Nanobody variants against a death-on-curing family toxin

A methionine stands between a glutamate and an isoleucine in a loop of the target, a type II toxin-antitoxin system death-on-curing family toxin from Enterococcus faecium. That loop and the neighbouring helices form the site addressed by a 121-residue nanobody. All structures and binding effects described here are inferred by computation, and none is measured.

Target sequence: MRYLSTKEIIKINAKVILRHSPGEMIGVKDANALDMAVKQPSQAVFNQELYPEVYEKAAILAINLAKKHPFHNGNKRTALVAMLLFLQWIVGNSGLELVDWFFIYFSLHNIYYTK

Starting nanobody: QVQLVESGGGLVQAGGSLRLSCAASGFTSEIIAIYWYRQAPGKEREWVAAIIPIVDAIRYADSVKGRFTISRDNAKNTVYLQMNSLKPEDTAVYYCNVETISPSGRVSSYWGQGTQVTVSA

Modelled complex:
């Protein structure tokens, strides 16, 4: 399983801001929230993974980045790009099927419509 | 022990220049970003300039672009902010801020105490 590191997610955040909202401040706002978001996809309790399926891992990574606001700006775009990169590296070189993209899209909609 | 010390602030007339320094010591983790921020009385702190080594980028707020230059001297562990064509609106306390990452992936943020810049009309 290829998980994204904290440094890789910080790079994603910087790149999405530089490309899409270049006037906004770059940087980590909540280091504990970031650490939790990075580590939660691999979390296990009693040797049982909490998120055993790849789509579950991708979804929880995206949810935490978008909702817990570990960065000053670009949290939702960072969440989207991080999730897609995670899926591409794992599911990856075989490509994602249309059904897989539907589940990703549905998960992202839940992020945008949660309070 | 990590220390950040800003210097170089002062009083200057509009159109003048100042060079701020931020001397860094005691860092043992990888530096991932270096920022200058400023805060005017009664206003929120705003970022001014950034060096982001992990993406080889230097960035400026629109309000200072073309007038301010951020730079770094690794041999001296010092970050500079060259401020040219200063305006009264640039009057603020200027802070340097450094973010690091530990080998375990923990991000830490360190702030200096600030240096006052006052630009008279």
């Amino acid at each position: 399983m290829r998980y994204l590191s904290t440094k890789e997610i910080i790079k994603i955040n910087a790149k999405v801001i530089l490309r899409h909202s270049p006037g906004e401040m770059i940087g980590v706002k909540d280091a504990n929230a970031l650490d939790m978001a990075v580590k939660q996809p691999s979390q296990a309790v009693f040797n049982q993974e909490l998120y055993p399926e790849v789509y579950e891992k991708a979804a929880i990574l995206a949810i935490n980045l978008a909702k817990k606001h570990p960065f000053h700006n670009g949290n939702k775009r960072t969440a989207l790009v991080a999730m897609l990169l995670f899926l591409q590296w794992i599911v990856g070189n075989s490509g994602l099927e249309l059904v897989d993209w539907f589940f990703i899209y549905f998960s992202l909609h839940n992020i945008y419509y949660t309070k | 022990q990590v220390q950040l010390v800003e210097s170089g602030g002062g009083l200057v007339q509009a159109g003048g220049s100042l060079r701020l320094s931020c001397a860094a010591s005691g860092f043992t983790s990888e530096i991932i970003a270096i920022y200058w921020y400023r805060q005017a009385p009664g206003k929120e702190r705003e970022w001014v300039a950034a060096i982001i080594p992990i993406v080889d980028a230097i960035r400026y707020a629109d309000s200072v672009k073309g007038r301010f230059t951020i730079s770094r001297d690794n041999a001296k562990n010092t970050v500079y902010l060259q401020m040219n064509s200063l305006k009264p609106e640039d009057t603020a306390v200027y802070y340097c801020n450094v973010e690091t990452i530990s080998p375990s992936g923990r991000v830490s943020s360190y702030w200096g105490q600030g240096t006052q810049v006052t630009v008279s009309a």

Residues are numbered sequentially along each chain, without an antibody numbering scheme. In the starting model, the binder's CDR1, CDR2 and framework meet the target loop around Met25 and Ile26. CDR2 also lies along the target helix from Ile10 to Leu18, while CDR3 reaches the target's Thr6, Lys7 and Val28. Every replacement is made in the nanobody, and each variant is built from and compared with the running best, initially the starting design.

Variant 1. Gly105 to Thr changes a CDR3 residue whose backbone forms a hydrogen bond with the target's Thr6. The thing to know about this replacement is that it greatly weakens the predicted interaction. The model finds no reliable placement for the binder. Glycine permits close approaches and backbone angles that a branched side chain resists, and the loop may need that freedom here. Gly105 stays.

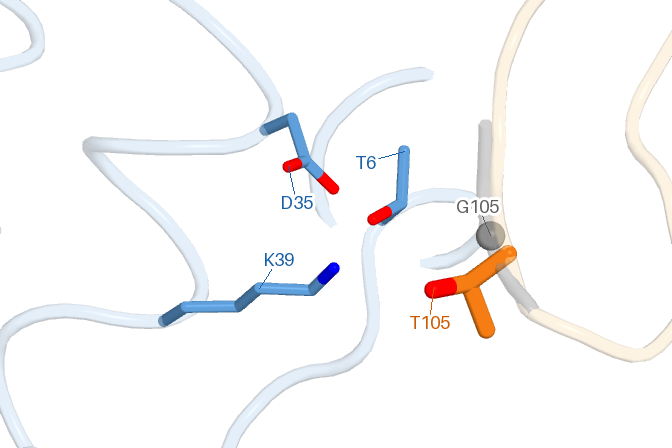
Gly105 to Thr near the target's Thr6, Asp35 and Lys39, with the old side chain gray, the new one orange and target residues blue. The close-ups each come from a single predicted structure, whose polar contacts are dashed; a bond that most other predictions lack is treated as absent in the text.

Variant 2. Ile101 to Leu alters a CDR3 side chain resting against the target's Thr6 and Lys7. Predicted binding for this variant shows a gain over the running best. Leucine touches the same residues, so the contacts do not explain the difference. Moving the branch one carbon farther from the backbone may let the same hydrophobic bulk settle more comfortably against the helix. Leu101 is carried forward.

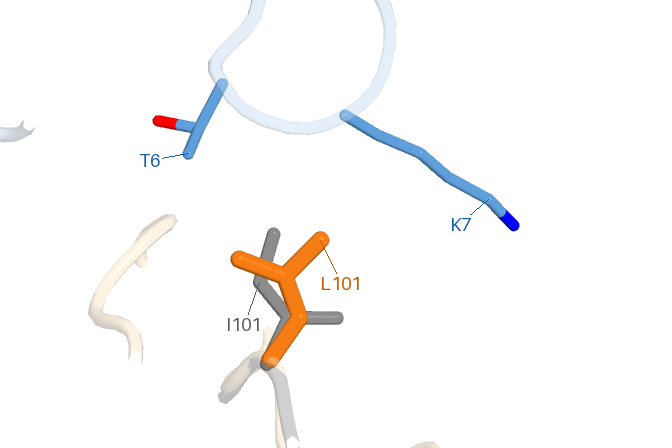
Ile101 to Leu beside the target's Thr6 and Lys7.

Variant 3. Arg59 to Phe replaces a CDR2 residue that lies against the target's Leu18 and Pro22 and hydrogen-bonds to the Pro22 backbone. According to the prediction, this variant binds far worse than the running best. No dependable complex emerges. A phenyl ring is rigid and has no donor for a backbone carbonyl, which suggests that this edge of the target loop needs a flexible, polar partner. Arg59 stays.

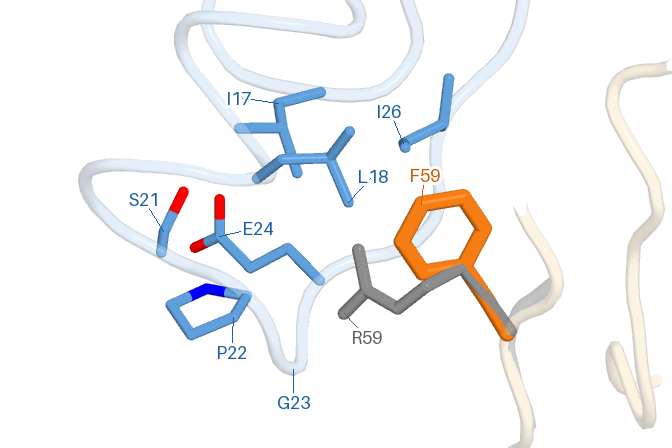
Arg59 to Phe near the target's Leu18, Pro22 and Glu24.

Variant 4. Ala57 to Trp enlarges a CDR2 residue that touches the target's Leu18. The point to note is that this replacement sharply weakens the modelled interaction, leaving the binder's position uncertain. Tryptophan could suit a leucine chemically, but where a methyl group already reaches the helix there is probably too little room for an indole. Ala57 is kept.

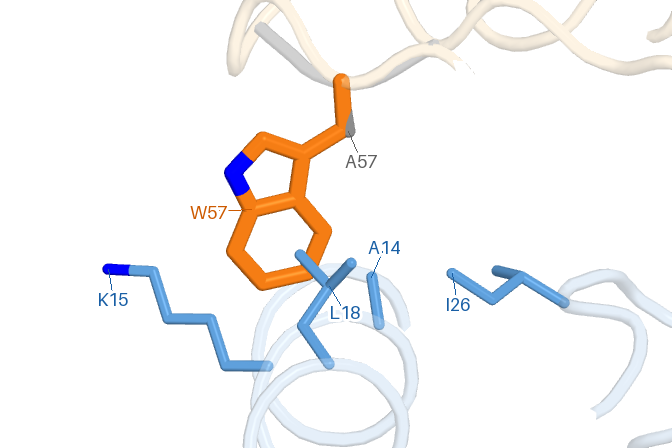
Ala57 to Trp near the target's Ala14, Lys15 and Leu18.

Variant 5. Glu99 to Lys reverses the charge of a CDR3 residue that, in the running best, only grazes the target's Gly27 and Val28. When binding is computed, the result is a large loss relative to the running best, with no trustworthy arrangement of the chains. Such light contact does not account for so large an effect. The acidic group may matter for its surroundings, since a carboxylate can accept hydrogen bonds from backbone amides and lysine cannot. Glu99 stays.

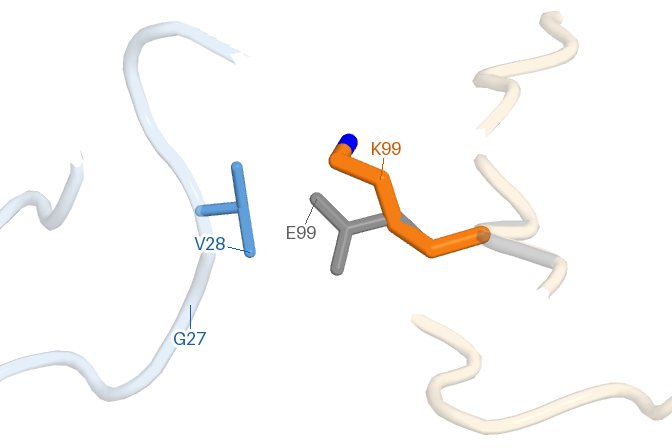
Glu99 to Lys beside the target's Gly27 and Val28.

Variant 6. Ile52 to Tyr changes a CDR2 side chain that leans on Ile26 in the target loop. The prediction has this variant binding better than the running best. Tyrosine keeps the contact with Ile26 and shows no new partner. Its ring offers a broad face for the isoleucine and its hydroxyl a polar tip near the loop backbone, and either could contribute. Tyr52 is carried forward.

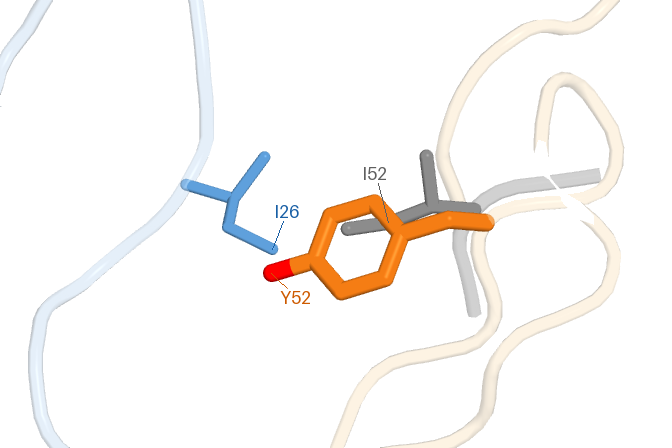
Ile52 to Tyr beside the target's Ile26.

Variant 7. Tyr52 to Arg exchanges the ring against the target's Ile26 for a long, charged side chain. What matters about this replacement is that it severely weakens the predicted interaction. The binder no longer docks convincingly. Arginine can donate hydrogen bonds, but it probably covers Ile26 poorly and brings a charge that is costly to bury beside it. Tyr52 stays.

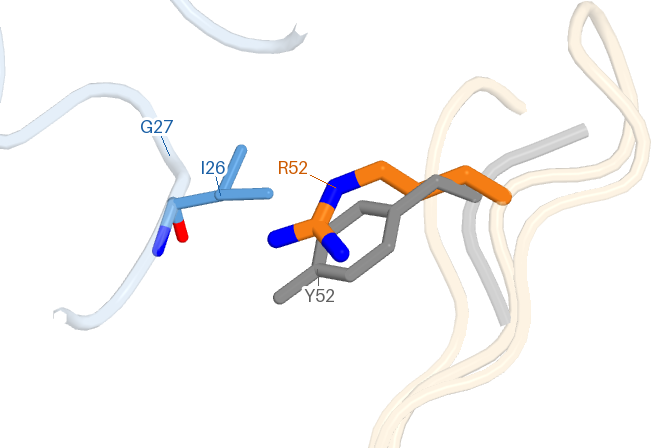
Tyr52 to Arg near the target's Ile26 and Gly27.

Variant 8. Tyr52 to Phe keeps the ring that meets the target's Ile26 and removes only its hydroxyl. Modelled binding for this variant comes out as a heavy loss relative to the running best, and the placement is again unreliable. Aromatic bulk alone therefore seems insufficient. Since the smaller isoleucine is tolerated, a plausible reading is that a ring fits here only if its tip can satisfy a polar group nearby. Tyr52 is kept.

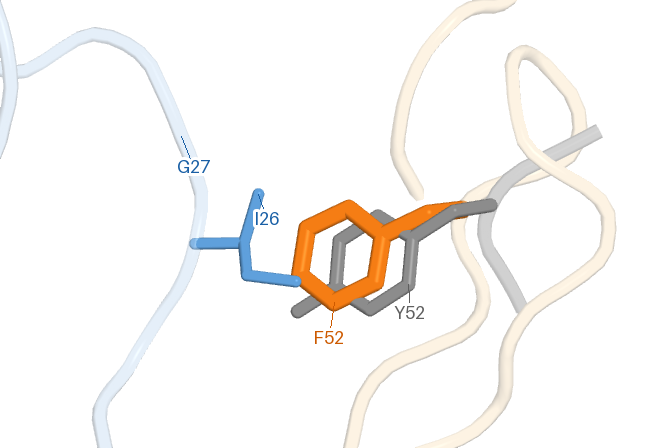
Tyr52 to Phe near the target's Ile26 and Gly27.

Variant 9. Glu99 to Asp shortens the acidic CDR3 side chain, which now just brushes the target's Val28. According to the prediction, this variant binds better than the running best. Aspartate is no more engaged with Val28, but the binder's Tyr35 and Trp47 gain contact with the target's Met25, while the binder's Val55 loses the target's Lys15. The benefit may be indirect, with the shorter acid letting the binder seat more closely around the methionine. Asp99 is carried forward.

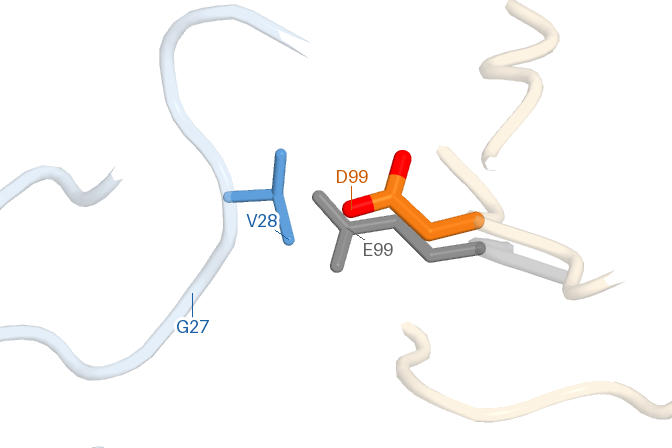
Glu99 to Asp beside the target's Gly27 and Val28.

Variant 10. Asp99 to Ala removes the carboxylate from a residue in only marginal contact with the target's Val28. The thing to know about this replacement is that it greatly weakens the computed interaction, and no credible complex results. Shortening alone is thus unlikely to explain the gain with aspartate. Both acids support the modelled interface and neither lysine nor alanine does, which points to a role for the carboxylate that the contacts do not reveal. Asp99 stays.

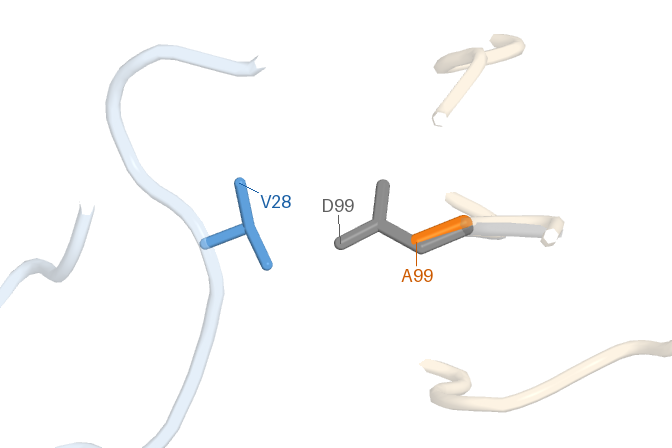
Asp99 to Ala beside the target's Val28.

Variant 11. Tyr35 to Glu replaces a CDR1 ring lying against the target's Met25. Predicted binding shows a large loss relative to the running best. The model cannot settle on a position for the binder. Methionine associates well with aromatic faces, so glutamate likely removes a good surface while placing a charge beside a nonpolar side chain. Tyr35 stays.

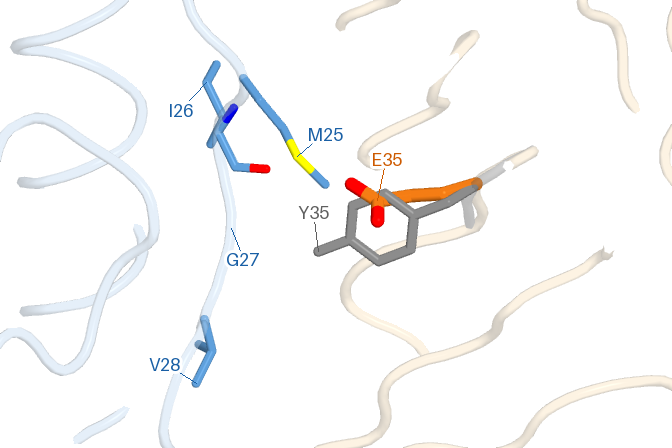
Tyr35 to Glu near the target's Met25, Ile26, Gly27 and Val28.

Variant 12. Arg106 to Ser shortens a CDR3 residue that hydrogen-bonds to the target's Asn32. By the prediction, this variant binds worse than the running best. Serine makes no lasting contact with the target. It is probably too short to reach Asn32, and it lacks a positive charge to complement the target's nearby Asp35. Arg106 is kept.

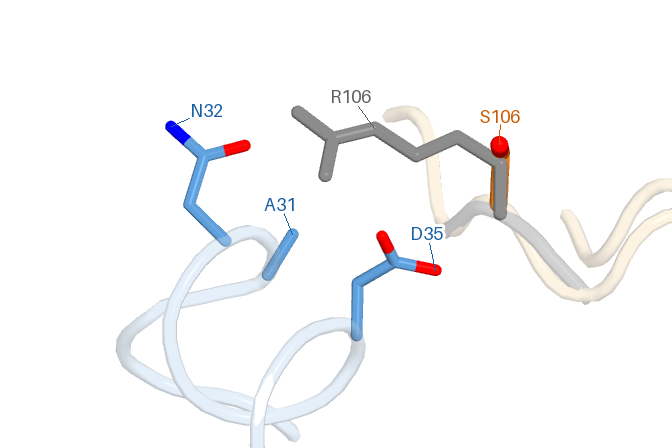
Arg106 to Ser near the target's Ala31, Asn32 and Asp35.

Variant 13. Tyr52 to Ile and Leu101 to Ile together restore two starting residues. In the running best, Tyr52 both covers the target's Ile26 and hydrogen-bonds to its backbone, while Leu101 rests against the target's Thr6 and Lys7. The point to note about the pair is that it sharply weakens the predicted interaction, leaving no dependable docking. This agrees with the earlier gains at both positions, although the loss cannot be divided between them. The variant differs from the start only by Asp99, so the value of that residue may depend on its company. Tyr52 and Leu101 stay.

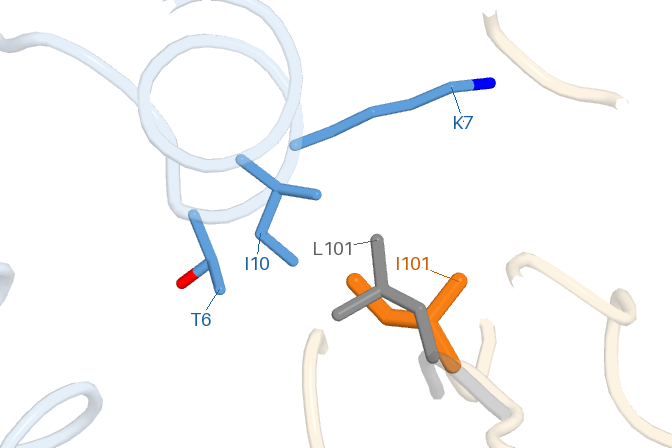
Leu101 to Ile near the target's Thr6, Lys7 and Ile10.

Variant 14. Ile54 to Glu puts an acid in place of a CDR2 side chain that lies against the target's Lys7 and Lys11. When binding is modelled, the result is a loss relative to the running best. Glutamate keeps both contacts and forms salt bridges with both lysines, while the binder's Val55 trades the target's Lys11 for Leu18. Exposed salt bridges often repay little of the cost of shedding water, and isoleucine may simply suit the hydrocarbon stems of these lysines better. Ile54 stays.

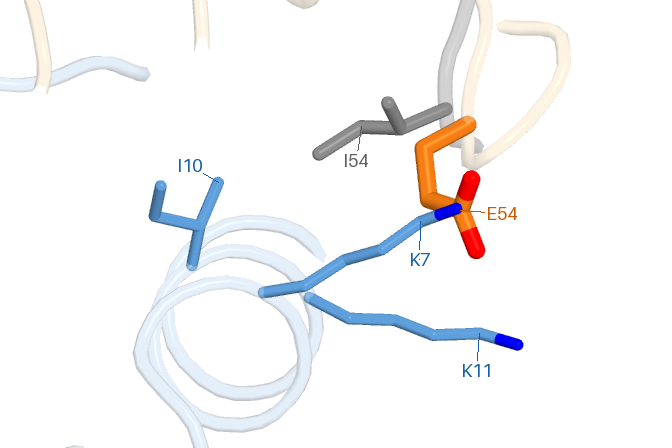
Ile54 to Glu beside the target's Lys7, Ile10 and Lys11.

Variant 15. Val55 to Leu in CDR2 is combined with Arg106 to Lys in CDR3. The valine touches the target's Lys11 and Ala14, and the arginine hydrogen-bonds to the target's Asn32. According to the prediction, this variant binds far worse than the running best. Its placement is uncertain. Leucine may crowd the helix, or lysine may fail to reproduce arginine's hydrogen-bonding geometry, but neither replacement is tested alone. Val55 and Arg106 are kept.

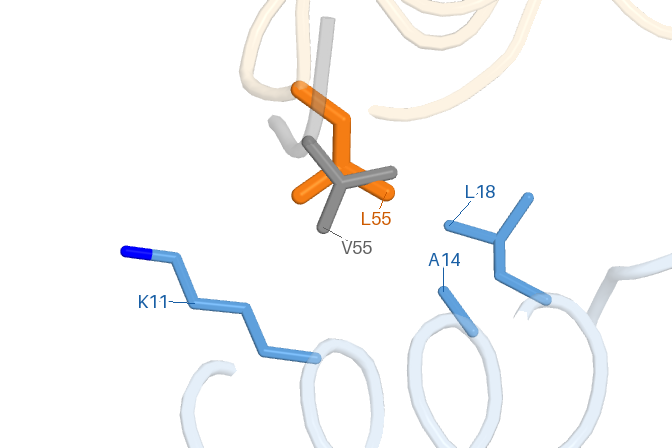
Val55 to Leu near the target's Lys11, Ala14 and Leu18.

Variant 16. Ala33 to Phe in CDR1 is combined with Arg59 to Gln in CDR2. The alanine has no persistent target contact, while the arginine touches the target's Leu18 and hydrogen-bonds to the backbone of its Pro22. What matters about this pair is that it strengthens the predicted interaction. Phe33 reaches the target's Ile10, Ile26 and Gly27. Gln59 gives up Leu18 but hydrogen-bonds to the backbone at both Pro22 and Glu24. Elsewhere, the binder's Tyr35 gains a hydrogen bond to the target's Ile26 backbone, and the binder's Tyr37 loses contact with Met25. The ring plausibly fills a vacancy between helix and loop, and glutamine supplies the polarity that phenylalanine lacks at position 59, but neither can be credited separately. Both are carried forward.

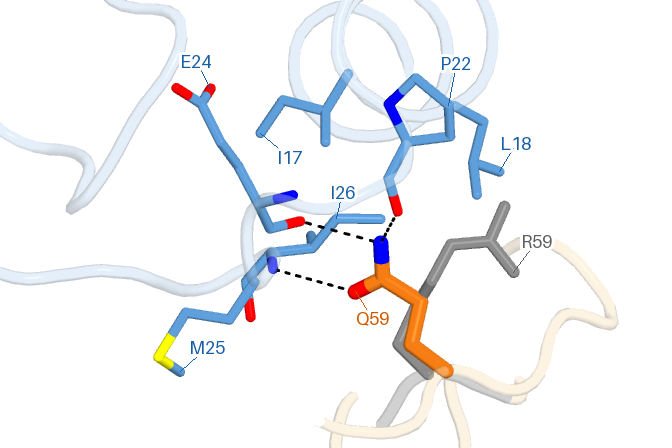
Arg59 to Gln near the target's Leu18, Pro22 and Glu24.

Variant 17. Tyr35 to Phe is combined with Gly105 to Thr. The CDR1 tyrosine lies against the target's Met25 and hydrogen-bonds to the backbone of its Ile26, and the CDR3 glycine makes a backbone hydrogen bond to the target's Thr6. Computed binding shows a large loss relative to the running best, with no convincing complex. Thr105 alone gives a similarly large loss in variant 1 and could be sufficient here, so the worth of the Tyr35 hydroxyl remains unresolved. Neither replacement is kept.

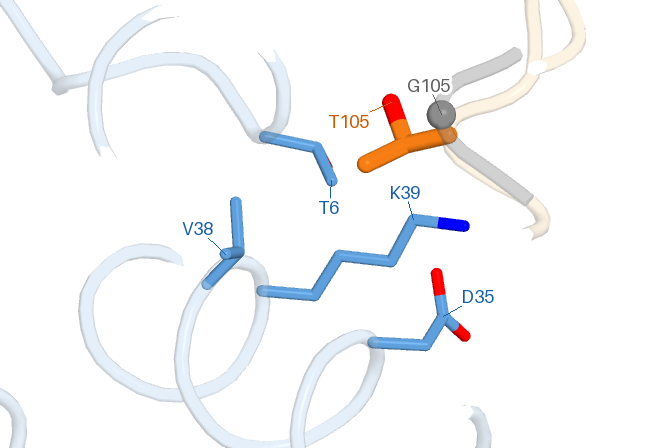
Gly105 to Thr near the target's Thr6, Asp35, Val38 and Lys39.

The best design overall is variant 16, which carries Ala33 to Phe, Ile52 to Tyr, Arg59 to Gln, Glu99 to Asp and Ile101 to Leu. It is predicted to bind far better than the starting nanobody, and its interface is modelled with confidence.

Final nanobody: QVQLVESGGGLVQAGGSLRLSCAASGFTSEIIFIYWYRQAPGKEREWVAAIYPIVDAIQYADSVKGRFTISRDNAKNTVYLQMNSLKPEDTAVYYCNVDTLSPSGRVSSYWGQGTQVTVSA

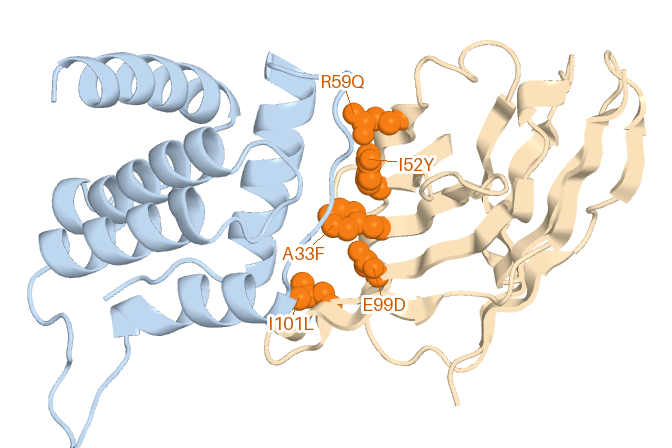
The whole final complex, with the target pale blue, the binder pale orange and the side chains that differ from the start shown as orange spheres.

At the target loop, the predictions favor aromatic cover combined with hydrogen bonds to the backbone. The binder's Tyr35 and Trp47 meet the target's Met25, and its Phe33 and Tyr52 meet Ile26. Position 52 does best with both a ring and a hydroxyl. Position 59 suits a flexible hydrogen-bond donor facing the target's Pro22 and Glu24, although glutamine there is tested only together with Phe33. Position 99 favors an acid, preferably aspartate, despite its slight contact with the target's Val28.

Along the target helix from Thr6 to Leu18, the predictions favor modest hydrophobic side chains, namely the binder's Leu101, Ile54, Val55 and Ala57. The binder's Glu30 keeps a salt bridge to the target's Lys7 throughout from start to final model, though it is never varied. In CDR3, Gly105 provides a backbone hydrogen bond to the target's Thr6, and Arg106 offers the length and charge to engage the target's Asn32 and Asp35.

The predictions argue against a bulky residue at binder position 57, threonine at 105, serine at 106, phenylalanine at 52 or 59, and loss of the acid at 99. They also disfavor charge in place of the rings at 35 and 52, and trading the hydrophobic contact at 54 for salt bridges, however inviting the target's lysines appear.